# Changing a Minibinder Against the Maturation Factor HypA

The target was hydrogenase maturation factor HypA from a candidate division Zixibacteria bacterium.

Target sequence: MCGEIMHELALAESIFHIVEKEMTKYPGSKALKVAIKLGALHEIVPDALQFGFDTMTANTSLAGVQLDIERIPIKGRCRNCGHEIVIEDFVFICPDCFSSDIEMTQGDALEITHLEIE

Starting binder sequence: QRRVNNLSDLKEYYRYMAEGREMIYKAMNNAISIEDFDRRLEEAREEFEEEAPEAMEEFEAMLEEAREEYAAQ

This is the structural model for those sequences.
């Protein structure tokens, strides 16, 4: 039970600490929004990440900061036939030639793109 | 409002923290005494600091929590 949300809580913790450290560079400012790209390959449930982050910030200097999550879908290219594939169900098979030789081209992003402060 | 870019690498930081949690978990499961546990945690701390000095404050907090948990057994 608890282990299934550990990845979301660990990621929320990582975002929190990075933002908290960054805010030390701007004394007197308040963080308003942190924007991230979340690749679907990481298998993070966005609602759980959001809940964990909101809970974590509630009684801290980051209270009220909004987490903006942009989910990045999984895409690949078949090395056998060159077909570009959007993978929605973790089935890594080319729909044209049924090869499993797929080069992942998108979906592994995990980054804070920016922080908005006042 | 102002926009701030070039924050720390989230993917790398998250990976280091996950590795640190695994080190502590292994120490919790493999230690045969409190003295052995402390030794294992110190080894983990040294390894983590070499890999991710920027995350040491958070890792030290995890180590302290682990010490309290182990001692409560």
């Amino acid at each position: 039970m608890c282990g299934e949300i550990m990845h979301e809580l660990a990621l929320a913790e990582s975002i929190f600490h990075i933002v908290e450290k960054e805010m030390t560079k701007y004394p007197g400012s308040k963080a308003l929004k942190v924007a991230i790209k979340l690749g679907a390959l990481h298998e993070i449930v966005p609602d759980a990440l959001q809940f964990g982050f909101d809970t974590m910030t509630a009684n801290t200097s980051l209270a009220g900061v909004q987490l903006d999550i942009e989910r990045i879908p999984i895409k690949g290219r078949c090395r056998n036939c060159g077909h570009e594939i959007v993978i929605e169900d973790f089935v890594f098979i080319c729909p044209d030639c049924f090869s499993s030789d797929i080069e992942m081209t998108q979906g592994d992003a995990l980054e804070i793109t920016h922080l908005e402060i006042e | 409002q102002r926009r701030v870019n070039n924050l720390s690498d989230l993917k790398e930081y998250y990976r280091y923290m996950a590795e640190g949690r695994e080190m502590i978990y292994k120490a919790m499961n493999n230690a045969i005494s409190i003295e052995d546990f402390d030794r294992r945690l110190e080894e983990a701390r040294e390894e983590f600091e070499e890999e991710a000095p920027e995350a040491m404050e958070e890792f030290e907090a995890m180590l302290e929590e682990a010490r309290e948990e182990y001692a409560a057994q």

All structures and effects here were computed from models and interface scores; none was measured in an experiment.

## L10F and E58R

L10F in helix 1 with E58R in helix 3 — effect: predicted to be unfavorable for binding, by a plain margin. In the baseline, here the starting binder, L10 packed against the target's L11, S14, I15, I18, L110, E111 and I112. F10 kept all of these except S14. E58 had rested on H17, whereas R58 formed a salt bridge with E13 and touched F16. The larger phenylalanine may have fitted the pocket less well, but the two changes were not separated. The baseline stayed.

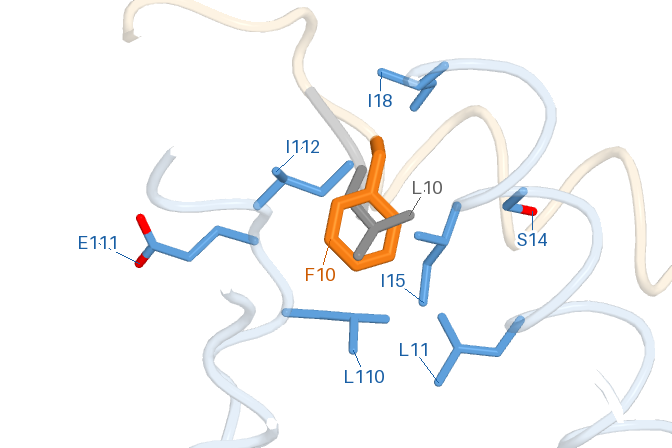
L10F, with the old side chain in gray, the new one in orange and target residues including L11, I15, I18 and L110 in blue. Only one of the repeated predictions is pictured each time, with dashes for its possible hydrogen bonds; the description keeps to bonds found in a majority of the models.

## S8L and M17I

The interaction between the target and the S8L, M17I variant was predicted to suffer badly. In the baseline, S8, in the loop before helix 1, packed on the target's I18, while M17 in helix 1 made only slight contact with S14. The model of this mutant was too uncertain to show what replaced those contacts, so they do not explain the drop. The baseline was kept.

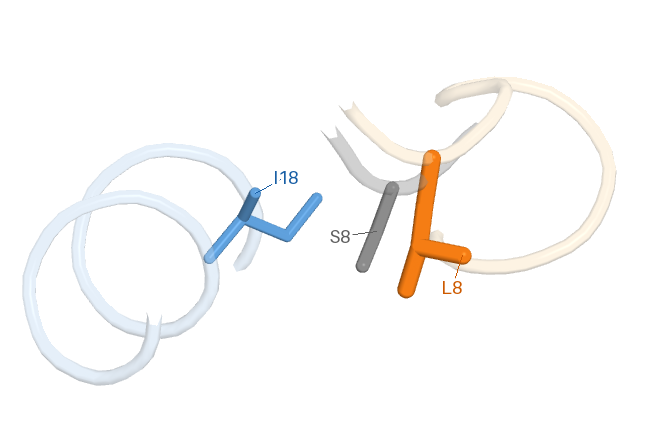
S8L, drawn beside the target's I18.

## Q1S and L10M

The grip of the Q1S, L10M variant on the target was predicted to loosen greatly. Q1, at the start of the chain, had packed on L32, and L10 on the same broad greasy patch as before. No reliable arrangement emerged for the mutant. Serine is shorter than glutamine and may have reached L32 less well, though the share of each change is unknown. The baseline again stood.

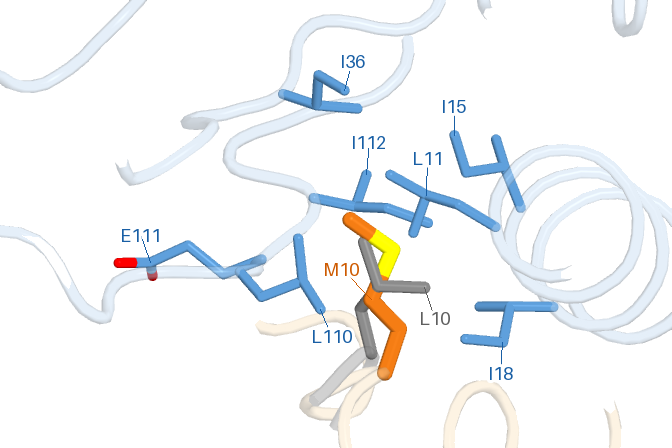
L10M, with target residues including L11, I15, I18, L110 and I112.

## L7R, K11H, Y25D and E58G

The binder was altered by L7R, K11H, Y25D and E58G, and its grip on the target was thereby predicted to be tightened, by a plain margin. L7, a loop residue, had packed on I18, E22, I112, H114 and L115; R7 instead made a salt bridge with E111, though it also sat near the like-charged K37. In helix 1, H11 lost K11's salt bridge with D108 but kept a hydrogen bond to that residue's backbone. D25 newly packed on M6, while G58 gave up E58's contact with H17. The attraction between R7 and E111 may have helped, but no single change can take the credit. This mutant became the new baseline.

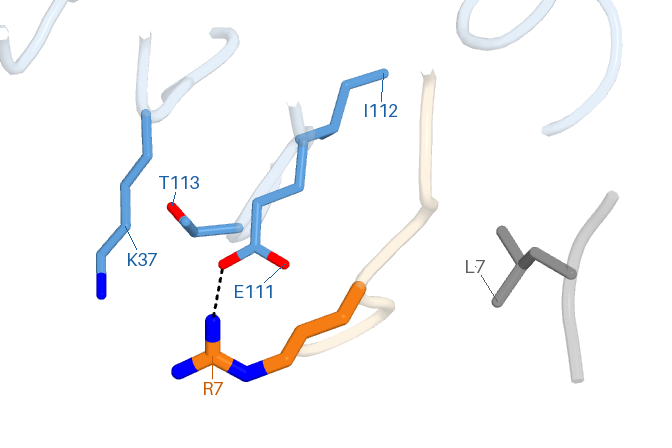
L7R, with the target's K37, E111, I112 and T113.

## V4W and E69I

V4W in strand 1 with E69I in helix 3 — effect: predicted to be strongly unfavorable for binding. V4 had packed on Y26 and I117; W4 packed on E22, I112 and L115 instead, keeping its backbone pairing with L115. Nearby, the binder's R3 lost its hydrogen bond and packing with H114. Position 69 had little or no contact either way. Tryptophan is much bulkier than valine and probably could not occupy the same space. The baseline was unchanged.

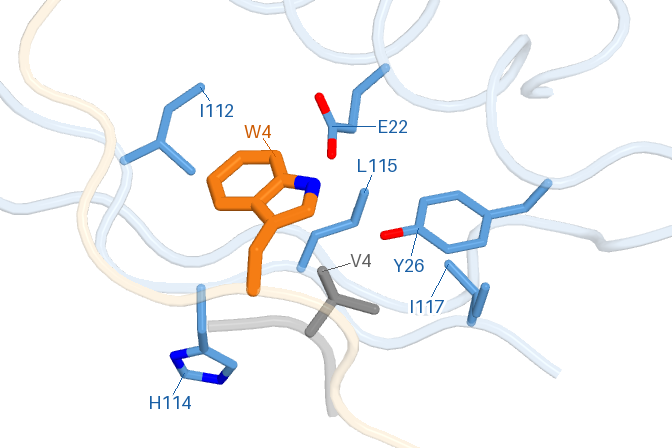
V4W, with target residues including E22, Y26, I112, L115 and I117.

## D9N, L10A, Y13F and Y14E

The interaction between the target and the variant carrying D9N, L10A, Y13F and Y14E was predicted to suffer badly. D9 had only grazed the target. L10 packed on I15, L110, E111 and I112; Y13 touched S14 and H17, with a hydrogen bond to H17; Y14 packed on H7, A10, L11 and L110. The mutant's pose was unreliable. Alanine offers less greasy surface than leucine, and that may be part of the cause. The baseline remained.

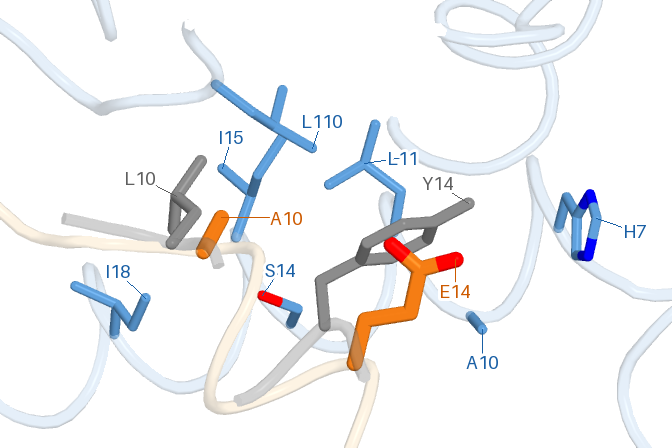
L10A and Y14E, with target residues including H7, A10, L11, I15 and L110.

## Q1I, N5H, R7A and E22D

The grip of the Q1I, N5H, R7A, E22D variant on the target was predicted to loosen, by a plain margin. I1 kept the contact with L32 and added one with E116, and position 5 changed little. A7 lost R7's salt bridge with E111, since alanine carries no charge, and D22 in helix 1 lost most of E22's contact with M6. Those losses may have outweighed the gain at position 1. The baseline stayed in place.

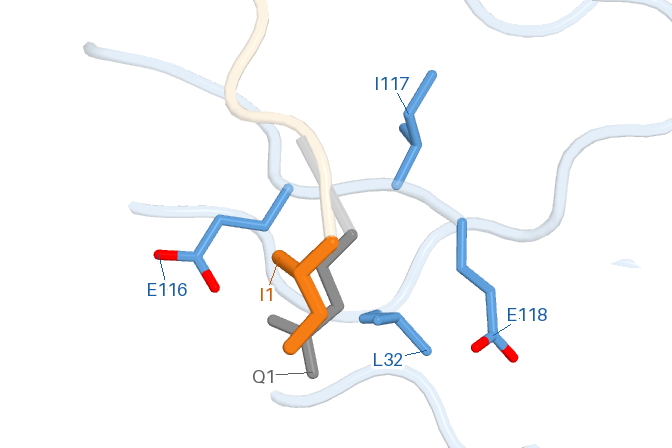
Q1I, with the target's L32, E116, I117 and E118.

## Y14L and G58H

The binder was altered by Y14L and G58H, and its grip on the target was thereby predicted to be greatly loosened. Y14 had packed on H7, A10, L11 and L110, and its backbone hydrogen-bonded to the target's S14; G58 had hardly met E13. The new contacts could not be read with confidence. Leucine is greasy but lacks tyrosine's aromatic ring and polar end, which may matter beside this mixed surface. The baseline carried on.

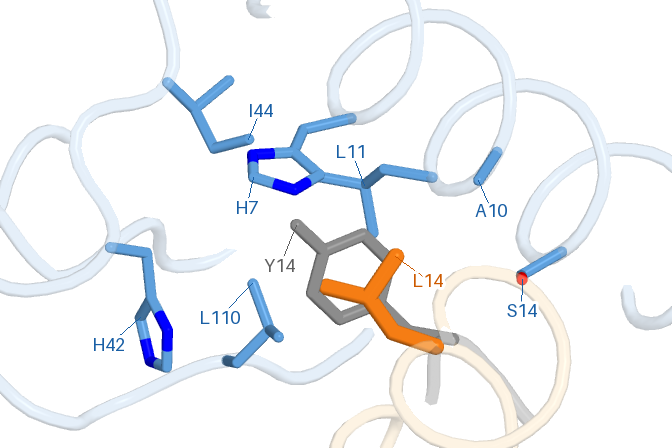
Y14L, with target residues including H7, A10, L11, S14 and L110.

## R3W and R7T

R3W in strand 1 with R7T in the following loop — effect: predicted to be strongly unfavorable for binding. R3 had packed on and hydrogen-bonded to H114; W3 only skimmed L115 and E116. T7 lost the salt bridge with E111 and had no steady contact. The binder's S8 also lost its backbone pairing with I112. Replacing two charged side chains with uncharged ones probably removed useful polar contacts. The baseline held.

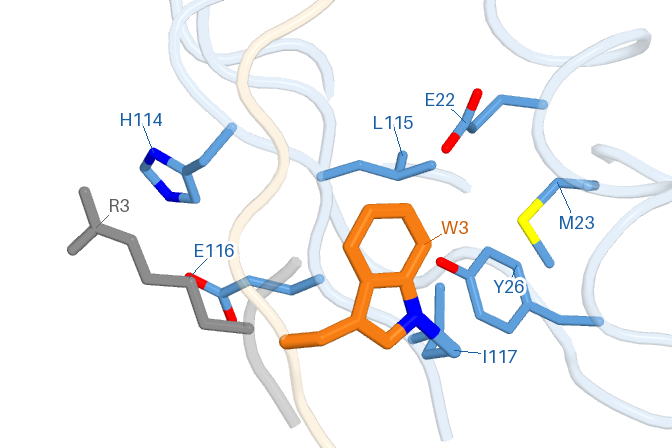
R3W, with target residues including E22, Y26, H114, L115 and E116.

## N6A, D25Q, E57G and E69D

The interaction between the target and the N6A, D25Q, E57G, E69D variant was predicted to be essentially unaffected. A6, in the loop, lost N6's hydrogen bond to E22 but still packed there and added L115. Q25 kept the contact with M6. In helix 3, G57 lost E57's packing on H17, but also its like charge near E20, and position 69 was idle. Small gains and losses may have cancelled. The baseline was retained.

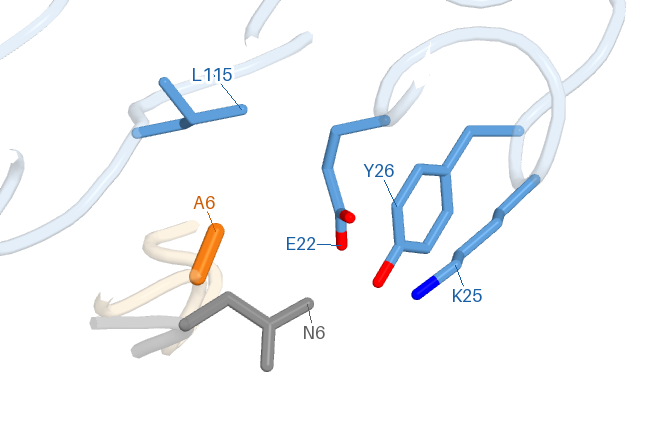
N6A, with the target's E22, K25, Y26 and L115.

## R3Y, Y14W, E22F and G58E

The grip of the variant with R3Y, Y14W, E22F and G58E on the target was predicted to loosen greatly. The baseline residues had met H114 (R3), the H7, A10, L11 and L110 patch (Y14), M6 (E22) and, faintly, E13 (G58). No trustworthy pose showed what became of them. G58E would put a negative charge near the target's E13, a possible source of repulsion, but four changes came at once. The baseline survived.

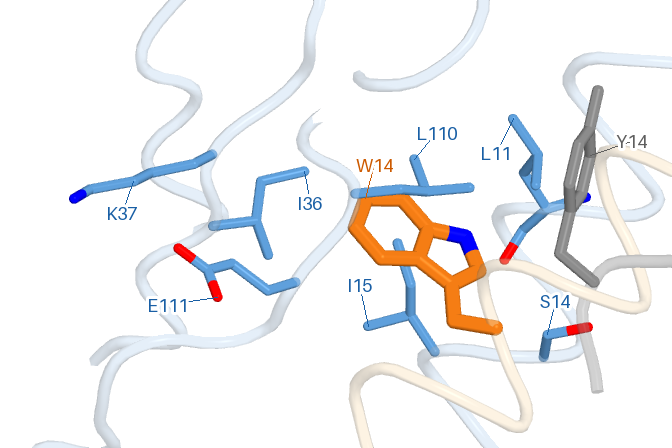
Y14W, with target residues including L11, S14, I15, L110 and E111.

## D9P and R21K

The binder was altered by D9P and R21K, and its grip on the target was thereby predicted to be greatly loosened. D9 had brushed I18, L110 and E111, while R21 in helix 1 had packed on M6, L9 and A10. Lysine keeps arginine's positive charge, so charge loss there is no explanation, and the uncertain model offers no other. The baseline stayed.

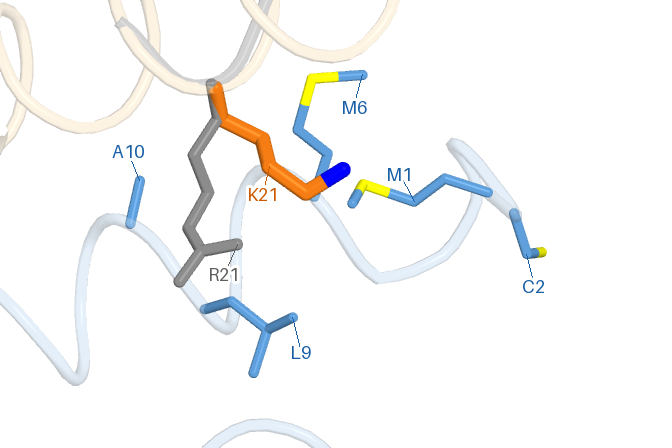
R21K, with the target's M1, C2, M6, L9 and A10.

## A18L and A61R

A18L in helix 1 with A61R in helix 3 — effect: predicted to be favorable for binding, by a plain margin. A18 had barely met H7 and A10; L18 packed on both and on M6. A61 had scarcely touched E13; R61 formed a salt bridge with it and packed on F16. Added greasy surface and opposite charge plausibly both helped, though they were not tested apart. This mutant became the new baseline.

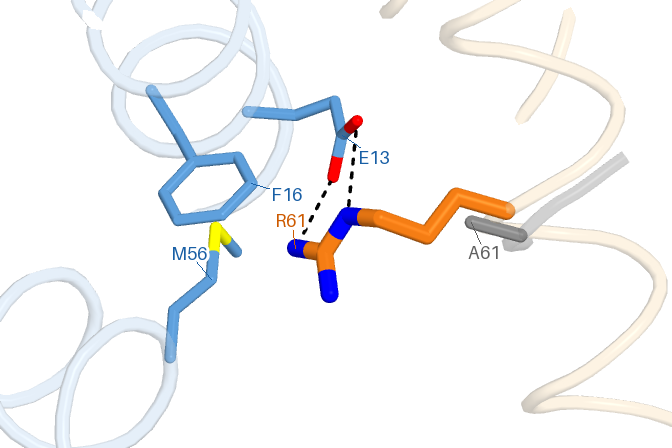
A61R, with the target's E13, F16 and M56.

## R3F, H11N, F48Y and R61E

The interaction between the target and the R3F, H11N, F48Y, R61E variant was predicted to suffer badly. F3 left H114 for E22, I112 and L115. N11 lost H11's hydrogen bonds to D108, and E61 exchanged the salt bridge with E13 for a hydrogen bond to H17. Position 48 touched nothing before or after. The whole pose shifted, perhaps partly because E61 and E13 are both negative. The baseline was kept.

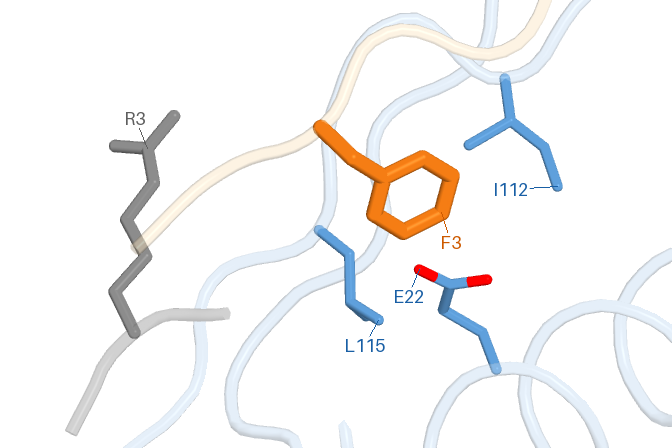
R3F, with the target's E22, I112 and L115.

## S8G and D9V

The grip of the S8G, D9V variant on the target was predicted to loosen greatly. S8 had packed on I112 and paired with it backbone to backbone; G8 held no steady contact. V9 gained packing on I18, but the binder's N6 lost E22. Glycine's flexibility may have disturbed the loop. The baseline did not change.

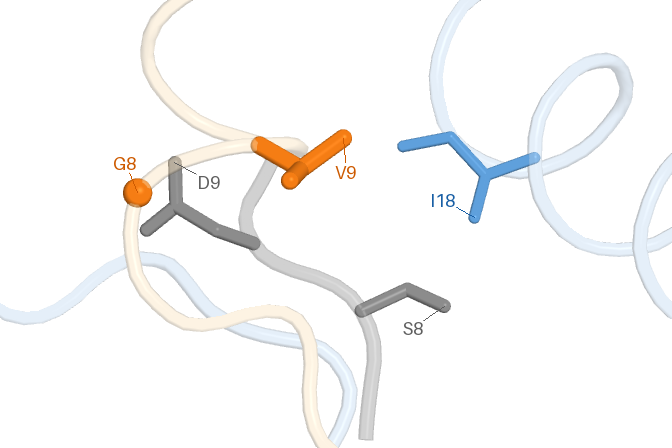
S8G and D9V, with the target's I18.

## V4K, Y13Q, R21Y and G58A

The binder was altered by V4K, Y13Q, R21Y and G58A, and its grip on the target was thereby predicted to be loosened, by a plain margin. K4 lost V4's packing on Y26 and I117 and its backbone pairing with L115. Q13 still packed on S14 and H17, Y21 kept all of R21's contacts, and A58 gained E13 and H17. Charged lysine probably suited the greasy strand poorly. The baseline stood.

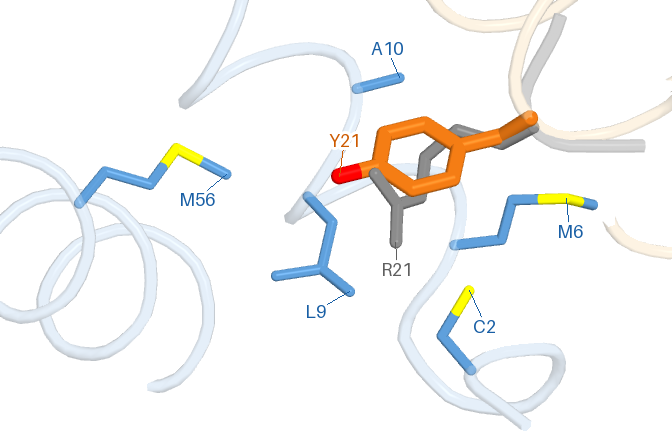
R21Y, with the target's C2, M6, L9, A10 and M56.

## The final sequence

The best design was the A18L, A61R mutant, which also carried L7R, K11H, Y25D and E58G. It was predicted to bind far better than the starting binder.

Final binder sequence: QRRVNNRSDLHEYYRYMLEGREMIDKAMNNAISIEDFDRRLEEAREEFEEEAPEAMEGFERMLEEAREEYAAQ

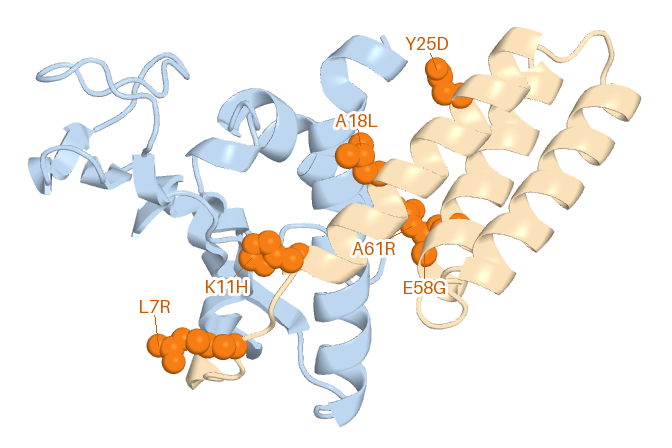
The whole final complex, with the target in pale blue, the binder in pale orange and the changed side chains as orange spheres.

## What this target wants from a binder

The predictions favored a greasy core with polar contacts around it. Leucine at position 10 belonged against I15, L110 and I112; phenylalanine, methionine and alanine all came with losses. Tyrosine at 14 sat by H7, A10, L11 and L110, and no replacement held up. Valine at 4 suited Y26 and I117, contacts that both tryptophan and lysine lost. Leucine at 18 added cover over M6, H7 and A10.

Around that core, arginine at 3 met H114, and every aromatic replacement fared far worse. Arginine at 61 suited the acidic E13, where a glutamate is best avoided. Histidine at 11 served D108. Arginine at 7 was favored over alanine and threonine, although in the final model it packed on T113 rather than pairing with E111. S8 and D9 tolerated none of their replacements, and for D9 the contacts do not say why. Position 6 looked more forgiving.

Nearly all these lessons carry doubt, because every mutant combined changes. They are best read as leads to test one at a time.